# Designing a minibinder against a Staphylococcus ComK family protein

The target is a ComK family protein from Staphylococcus.

Target sequence: MHDTKKQPIILYMANYPHQCFQVECVYNIFRKLTKNSIKHYLNLLTRMYPLPKNVVSTDLKQMLNIRKHLPIIINASTILFPIKHKRASMQYFINGMQITGIKKENQQTRLIFTNGKQLVIKAPYQFIHRKWLECIFLHNFIFIGHD

Starting minibinder: DDDEDDEDFLSDEKERKEYKKEKKKFKKDIKKLKKFLKKAKKKNDLKLLKELMKMFINISENVPNPKIIAEFINSELLQDIFDYMRKVLKKLQQ

Predicted complex (target, then binder):
């Protein structure tokens, strides 16, 4: 019998307005609630998957036309971009490598992930689409073509 | 005489027709990009390479369906572009 064990891959993180926990970490195969902040969790992720220094040079960022903040590169399956809502405490960190669909829904954007899970975000479609492209470009430049 | 009743699926059929139209236009734009890459490589011109990347980004940003871009991103053309870009960046460090 072959036990195919899927490795957990984060889909997104969201802070929750709930007294019992601060952050919901949603993986492809489970969901975790934690009192750690998103910042603490991001620090843990980057320490688990250390990358060489200066993986993305200023020249590369400009050549790829990456706007504002560079997505956070964890590993080949996980590159996270932030979504913050003005005036709200809600924020997301979305794994661009796990998006299989992006749908415009009026003033909102629906994300579809590799496991079929969906997330609706109050953010413009073109902003989400652009950050997704940035993740894809970084992934292809950094992780593809080196073997 | 093959009469097809497409009106029964108007909303789904309309979405399928728009997807096919977008995909066809995207493929045409990518063919132009591929020809431009070959020209840039042969002339070994850094200015043409920077323009190539600008063209690719503009094409990608204007495609509303990310499924179309995802099919292309796993293609050899994107890797050819990045392989050439790595060569150029390496030369600039000297």

All structures and changes in binding described here come from prediction, not from measurement.

## Binder helices 3 and 4

The first step, R86Q, is computed to be strongly unfavorable. R86, in binder helix 4, hydrogen bonds to the backbone of target N140, F141 and I144 and lies against F141 and H146. With glutamine, the binder has no reliable placement. The shorter, neutral side chain probably cannot reproduce arginine's spread of hydrogen bond donors, so the starting sequence remains the working design.

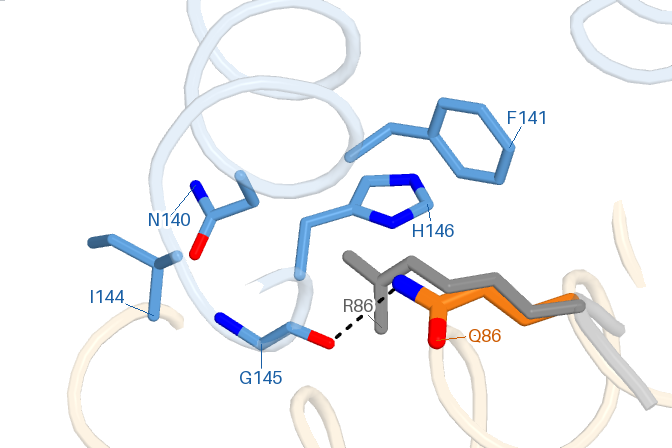
R86Q beside target N140, F141 and I144 to H146, with the old side chain gray, the new one orange and target residues blue. Throughout, dashed lines are the polar contacts of just the one model drawn; some don't hold up in repeat predictions, and the text doesn't count them.

I69Y, in helix 3, is computed to be unfavorable. Isoleucine rests against target W132, whereas tyrosine leaves the complex uncertain. The spot may suit a compact hydrocarbon better than a large ring with a hydroxyl, and I69 stays.

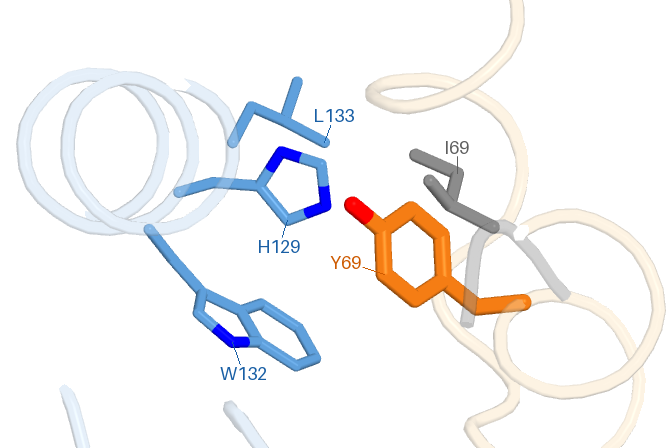
I69Y with target H129, W132 and L133.

Back in helix 4, F82H is computed to be highly unfavorable. F82 sits among target L64, F137, N140 and F141, a mostly nonpolar patch. Histidine yields no dependable pose and is dropped. Its polar ring is probably costly to bury here.

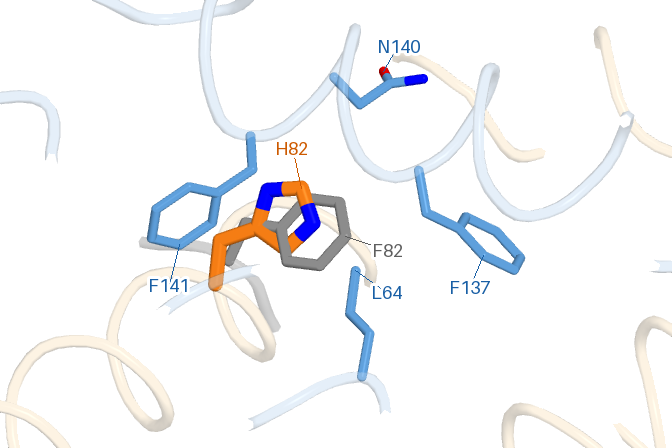
F82H with target L64, F137, N140 and F141.

At the same position, F82M is computed to be favorable and enters the working design. Methionine keeps target F137, N140 and F141 but lets go of L64. Elsewhere, binder K50 and M53 reach target M63, while binder L89 leaves it and I57 leaves target F137. A flexible, nonpolar side chain may let the helices settle more comfortably.

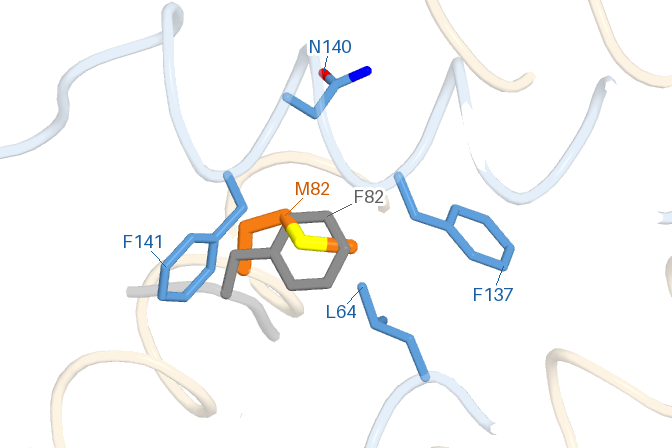
F82M with target L64, F137, N140 and F141.

The next step, Q79E, is computed to be very unfavorable. Binder Q79 touches target I144, and in the starting design it hydrogen bonded to N140. Glutamate leaves the binding mode unresolved, perhaps because it puts a charge beside a nonpolar residue and cannot donate a hydrogen bond. Q79 is retained.

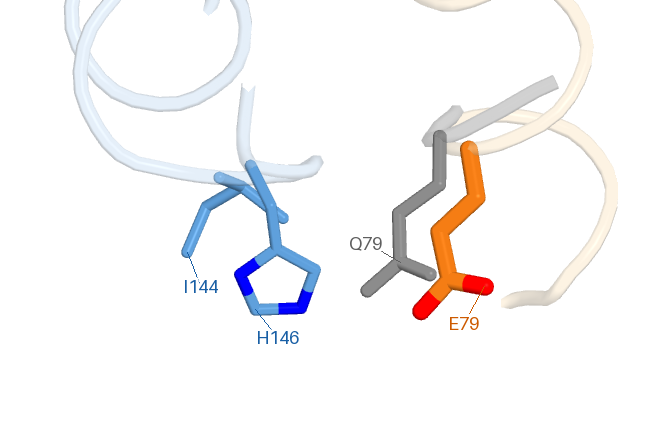
Q79E with target I144 and H146.

Together, A70K+I73M+D83I are computed to be unfavorable. In helix 3, K70 grazes target I99 and T100, which alanine did not steadily reach, and M73 meets target I136 as isoleucine did. Position 83 makes no lasting contact either way. Binder L89 gains target D59 and M63, while K50 loses M63 and I57 loses target L64. These exchanges single out no culprit, and all three mutations are discarded.

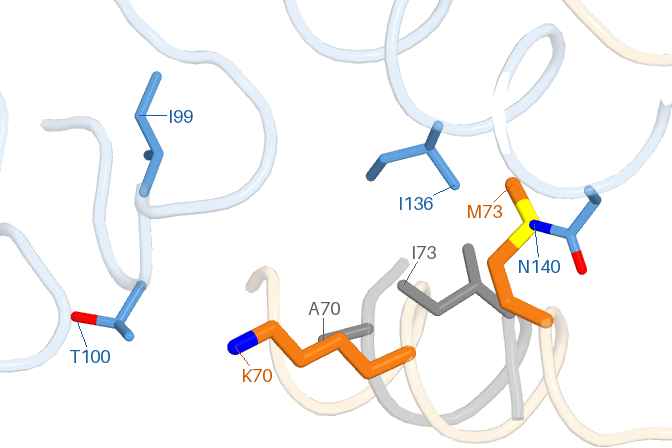
I73M and A70K with target I99, T100, I136 and N140.

Q79M+D83Y+R86V, all in helix 4, is computed to be strongly unfavorable and is also set aside. Binder D83 had no steady partner, but Q79 touched target I144 and R86 bonded to the target backbone. The variant cannot be placed with any certainty. Losing arginine is a plausible cause, given R86Q, though this step does not isolate it.

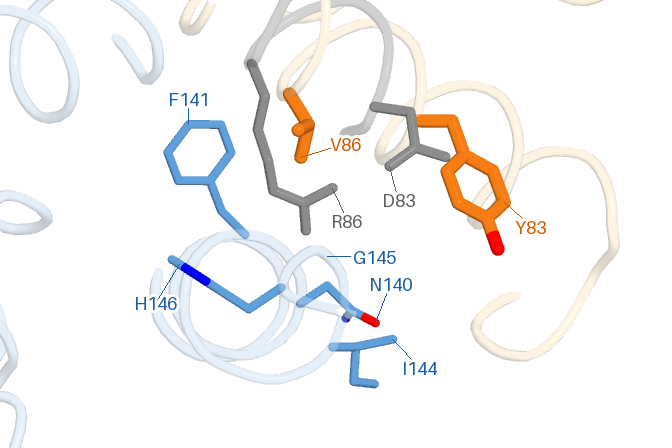
R86V and D83Y with target N140, F141 and I144 to H146.

## The face of helix 2

M53V is computed to be unfavorable, so methionine stays. Binder M53 contacts target M63, while valine meets L64 instead. Binder K50 also loses M63, although I57 regains target F137 and L89 picks up D59 and M63. The contacts give no clear explanation, but β-branched valine is generally less suited to a helix.

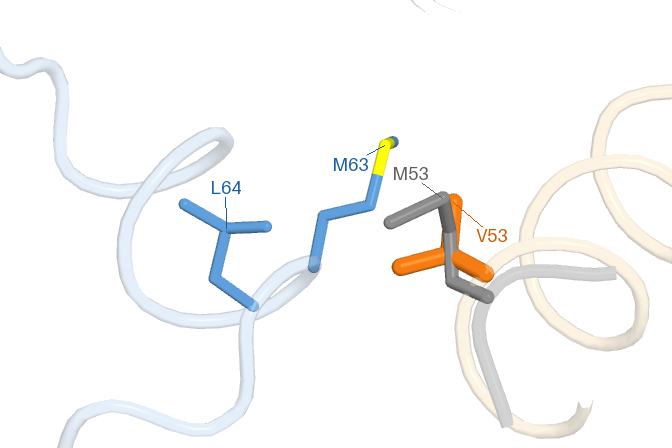
M53V with target M63 and L64.

The step to S60L is computed to be favorable. Serine touches only target L133, whereas leucine spans L133 and F137. Binder I57 also returns to F137, and I69 reaches L133. The larger hydrocarbon probably covers this greasy surface better than a small hydroxyl can, and it joins the working design.

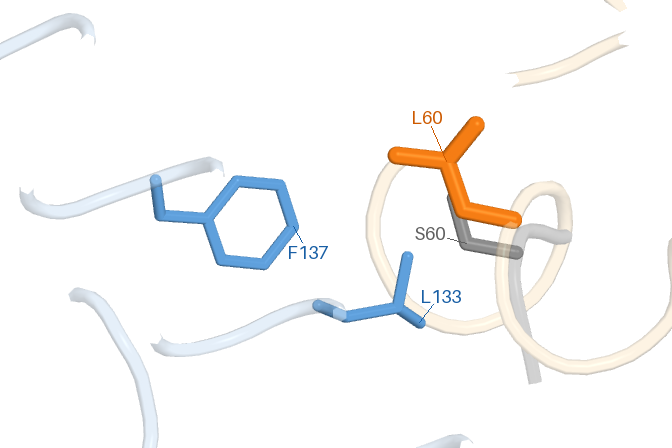
S60L with target L133 and F137.

## Helix 4 around target N140 and F141

M82R is computed to be unfavorable. Arginine keeps methionine's contacts with target N140 and F141, adds a hydrogen bond to N140 and reaches I144. Binder F72 and L78 gain target F137, but Q79 loses both its N140 hydrogen bond, present again in the working design, and I144, while P66 leaves target W132. Arginine seems to displace its neighbor and, like histidine, brings polarity to a nonpolar patch. M82 remains.

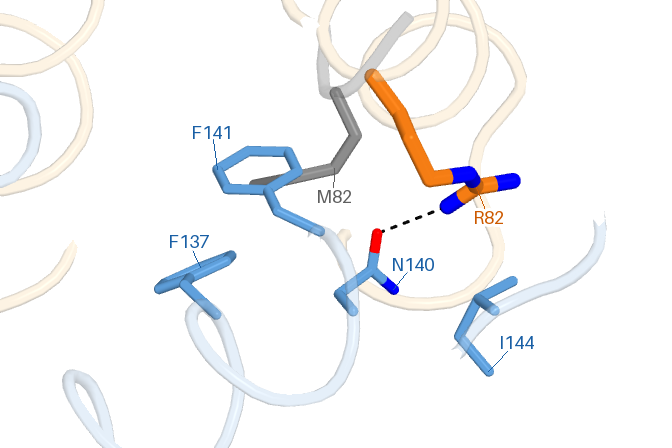
M82R with target F137, N140, F141 and I144.

One helical turn along, M85L is computed to be favorable and is carried forward. Methionine touches target M63, L64 and F141, and leucine keeps only M63 and F141. The contacts alone don't explain the gain, though leucine has less flexibility to give up on binding.

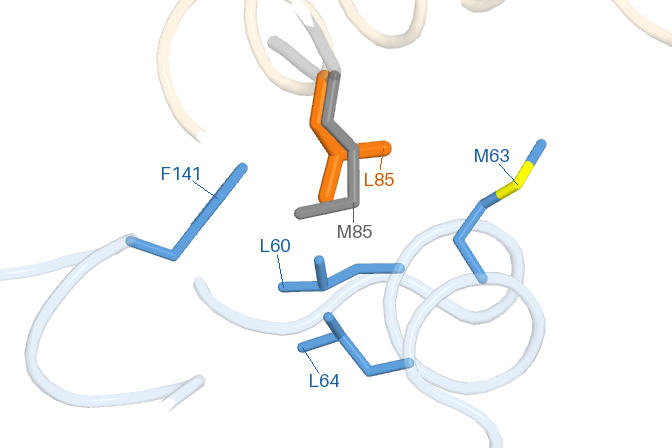
M85L with target L60, M63, L64 and F141.

For L78R, the change is computed to be highly unfavorable. Binder L78 lies against target N140, and with arginine no trustworthy arrangement emerges. Despite its polar partner, this position may need a compact, uncharged side chain, so leucine is kept.

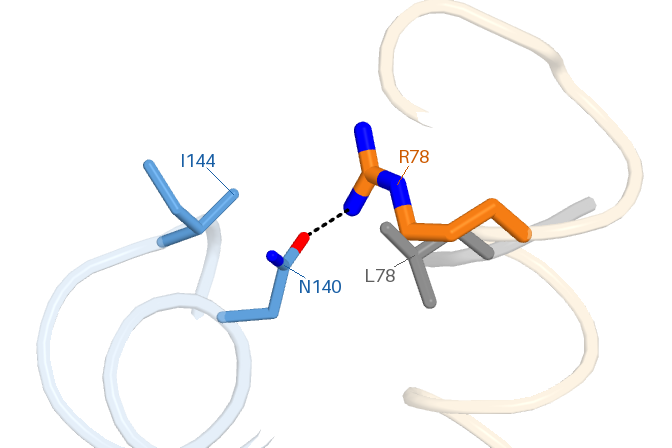
L78R with target N140 and I144.

R86M is likewise computed to be very unfavorable, and the binder's position becomes uncertain. Methionine could in principle still lie against target F141 and H146, but it cannot donate hydrogen bonds to the backbone of N140, F141 and I144. Alongside R86Q, this suggests that neither a nonpolar chain nor a neutral amide can stand in for R86, which stays.

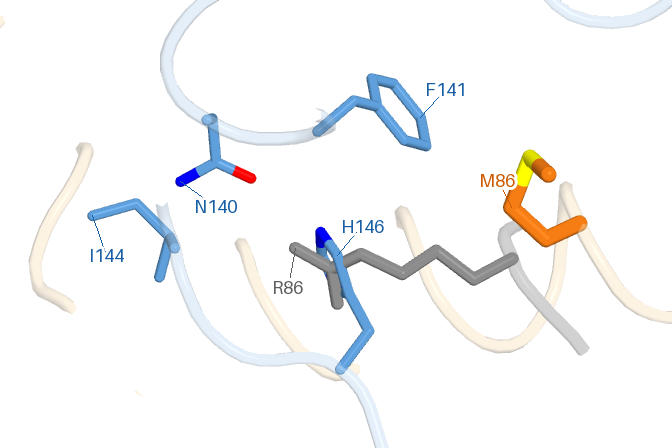
R86M with target N140, F141, I144 and H146.

The combination L49I+E61K+R86E is computed to be strongly unfavorable and is not adopted. In helix 2, L49 touched target M63 and E61 formed a salt bridge with target R130. The variant has no well-defined pose. Lysine would likely repel R130, and glutamate cannot replace R86's backbone bonds, but their separate effects are unknown.

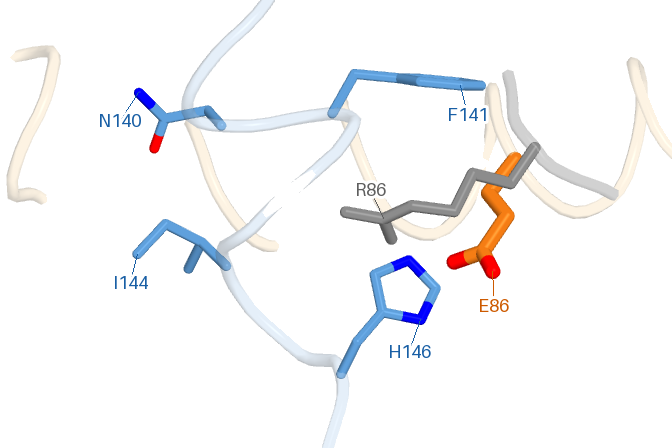
R86E, with the variant laid onto the earlier design's pose, beside target N140, F141, I144 and H146.

## The end of helix 4 and the neighboring helices

L92P is computed to be roughly neutral, leaving the working design unchanged. Binder L92 only brushes target D59, and proline makes no persistent contact. Proline disrupts helices, but so near the chain's end there is probably little to disturb.

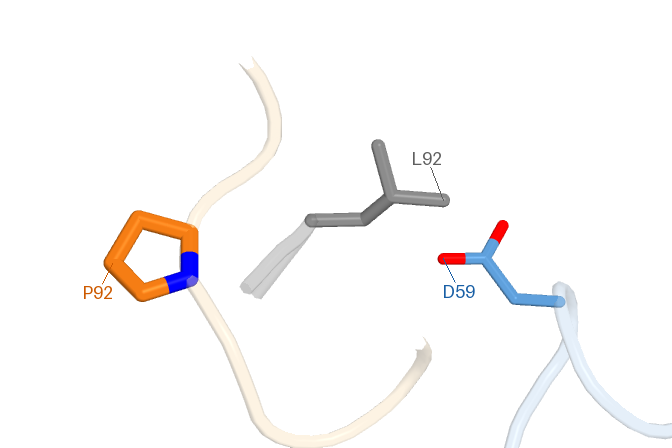
L92P with target D59.

In helix 3, I73V is also computed to be about neutral. Both side chains contact target I136, so isoleucine's extra carbon appears to matter little. The working design keeps I73.

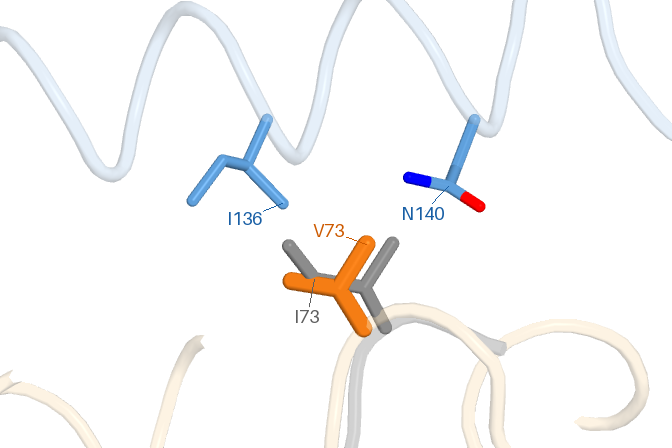
I73V with target I136 and N140.

I57M+L89Y+Q93H is computed to be favorable, and all three mutations are kept. In helix 2, I57 touched target L64 and F137, while M57 stretches across R130, L133, E134 and F137. In helix 4, Y89 retains leucine's contacts with target D59, L60 and F141 and adds M63. It also hydrogen bonds to target S57 and the backbone of N54 and V55, as leucine's side chain cannot. H93 hydrogen bonds to target D59, where glutamine merely skimmed S57.

Elsewhere, binder M53 gains target L64 and F137, and E61 forms a salt bridge with target R67. Binder L49 and K50 lose target M63, and Q79 loses I144. Broader nonpolar coverage and new polar bonds may both help, but no mutation can be credited alone.

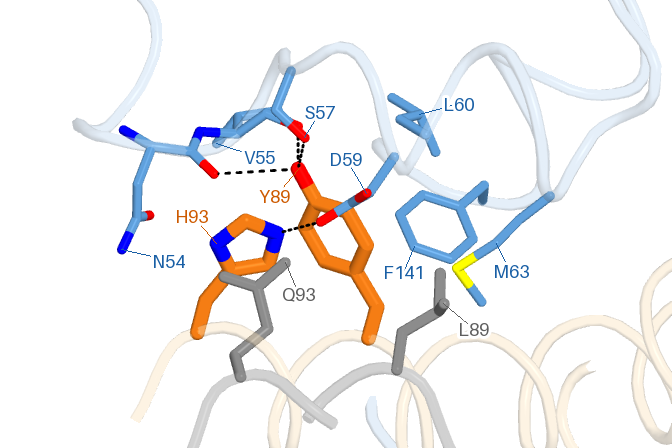
L89Y and Q93H with target N54, V55, S57, D59, L60, M63 and F141.

## The whole interface

The best design carries I57M+S60L+F82M+M85L+L89Y+Q93H. It is computed to be far more favorable than the start, with a confidently predicted interface.

Final minibinder: DDDEDDEDFLSDEKERKEYKKEKKKFKKDIKKLKKFLKKAKKKNDLKLLKELMKMFMNILENVPNPKIIAEFINSELLQDIMDYLRKVYKKLHQ

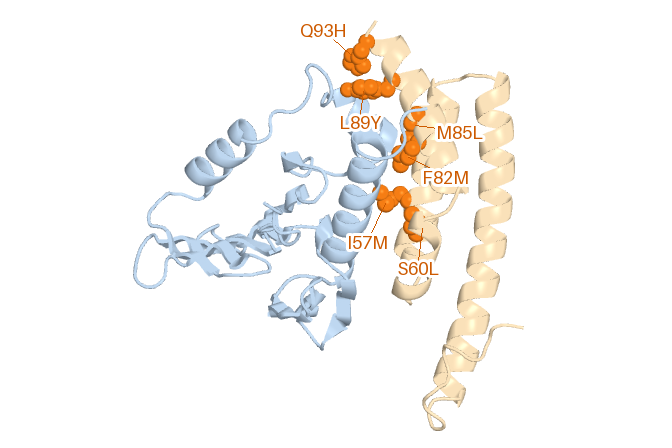
The final complex, with the target pale blue, the binder pale orange and side chains that differ from the start as orange spheres.

The predictions favor nonpolar side chains over target M63, L64, L133, F137 and F141, supplied by binder M53, M57, L60, M82 and L85. Compact aliphatic residues suit binder position 69 against target W132, 73 against I136 and 78 against N140.

Around this core, they favor specific polar partners. Binder R86 bonds to the target backbone between N140 and G145, and every variant lacking it is predicted to be much worse. Binder Q79 pairs with target N140, and E61 with R67 and R130. Binder Y89 and H93, tested only together with M57, engage the target from N54 to D59.

The predictions argue against replacing binder R86, putting charge at 78 or 79, histidine or arginine at 82, tyrosine at 69, or valine at 53. Extra contacts are not enough in themselves: arginine at 82 adds a hydrogen bond, yet is predicted to fare worse than methionine.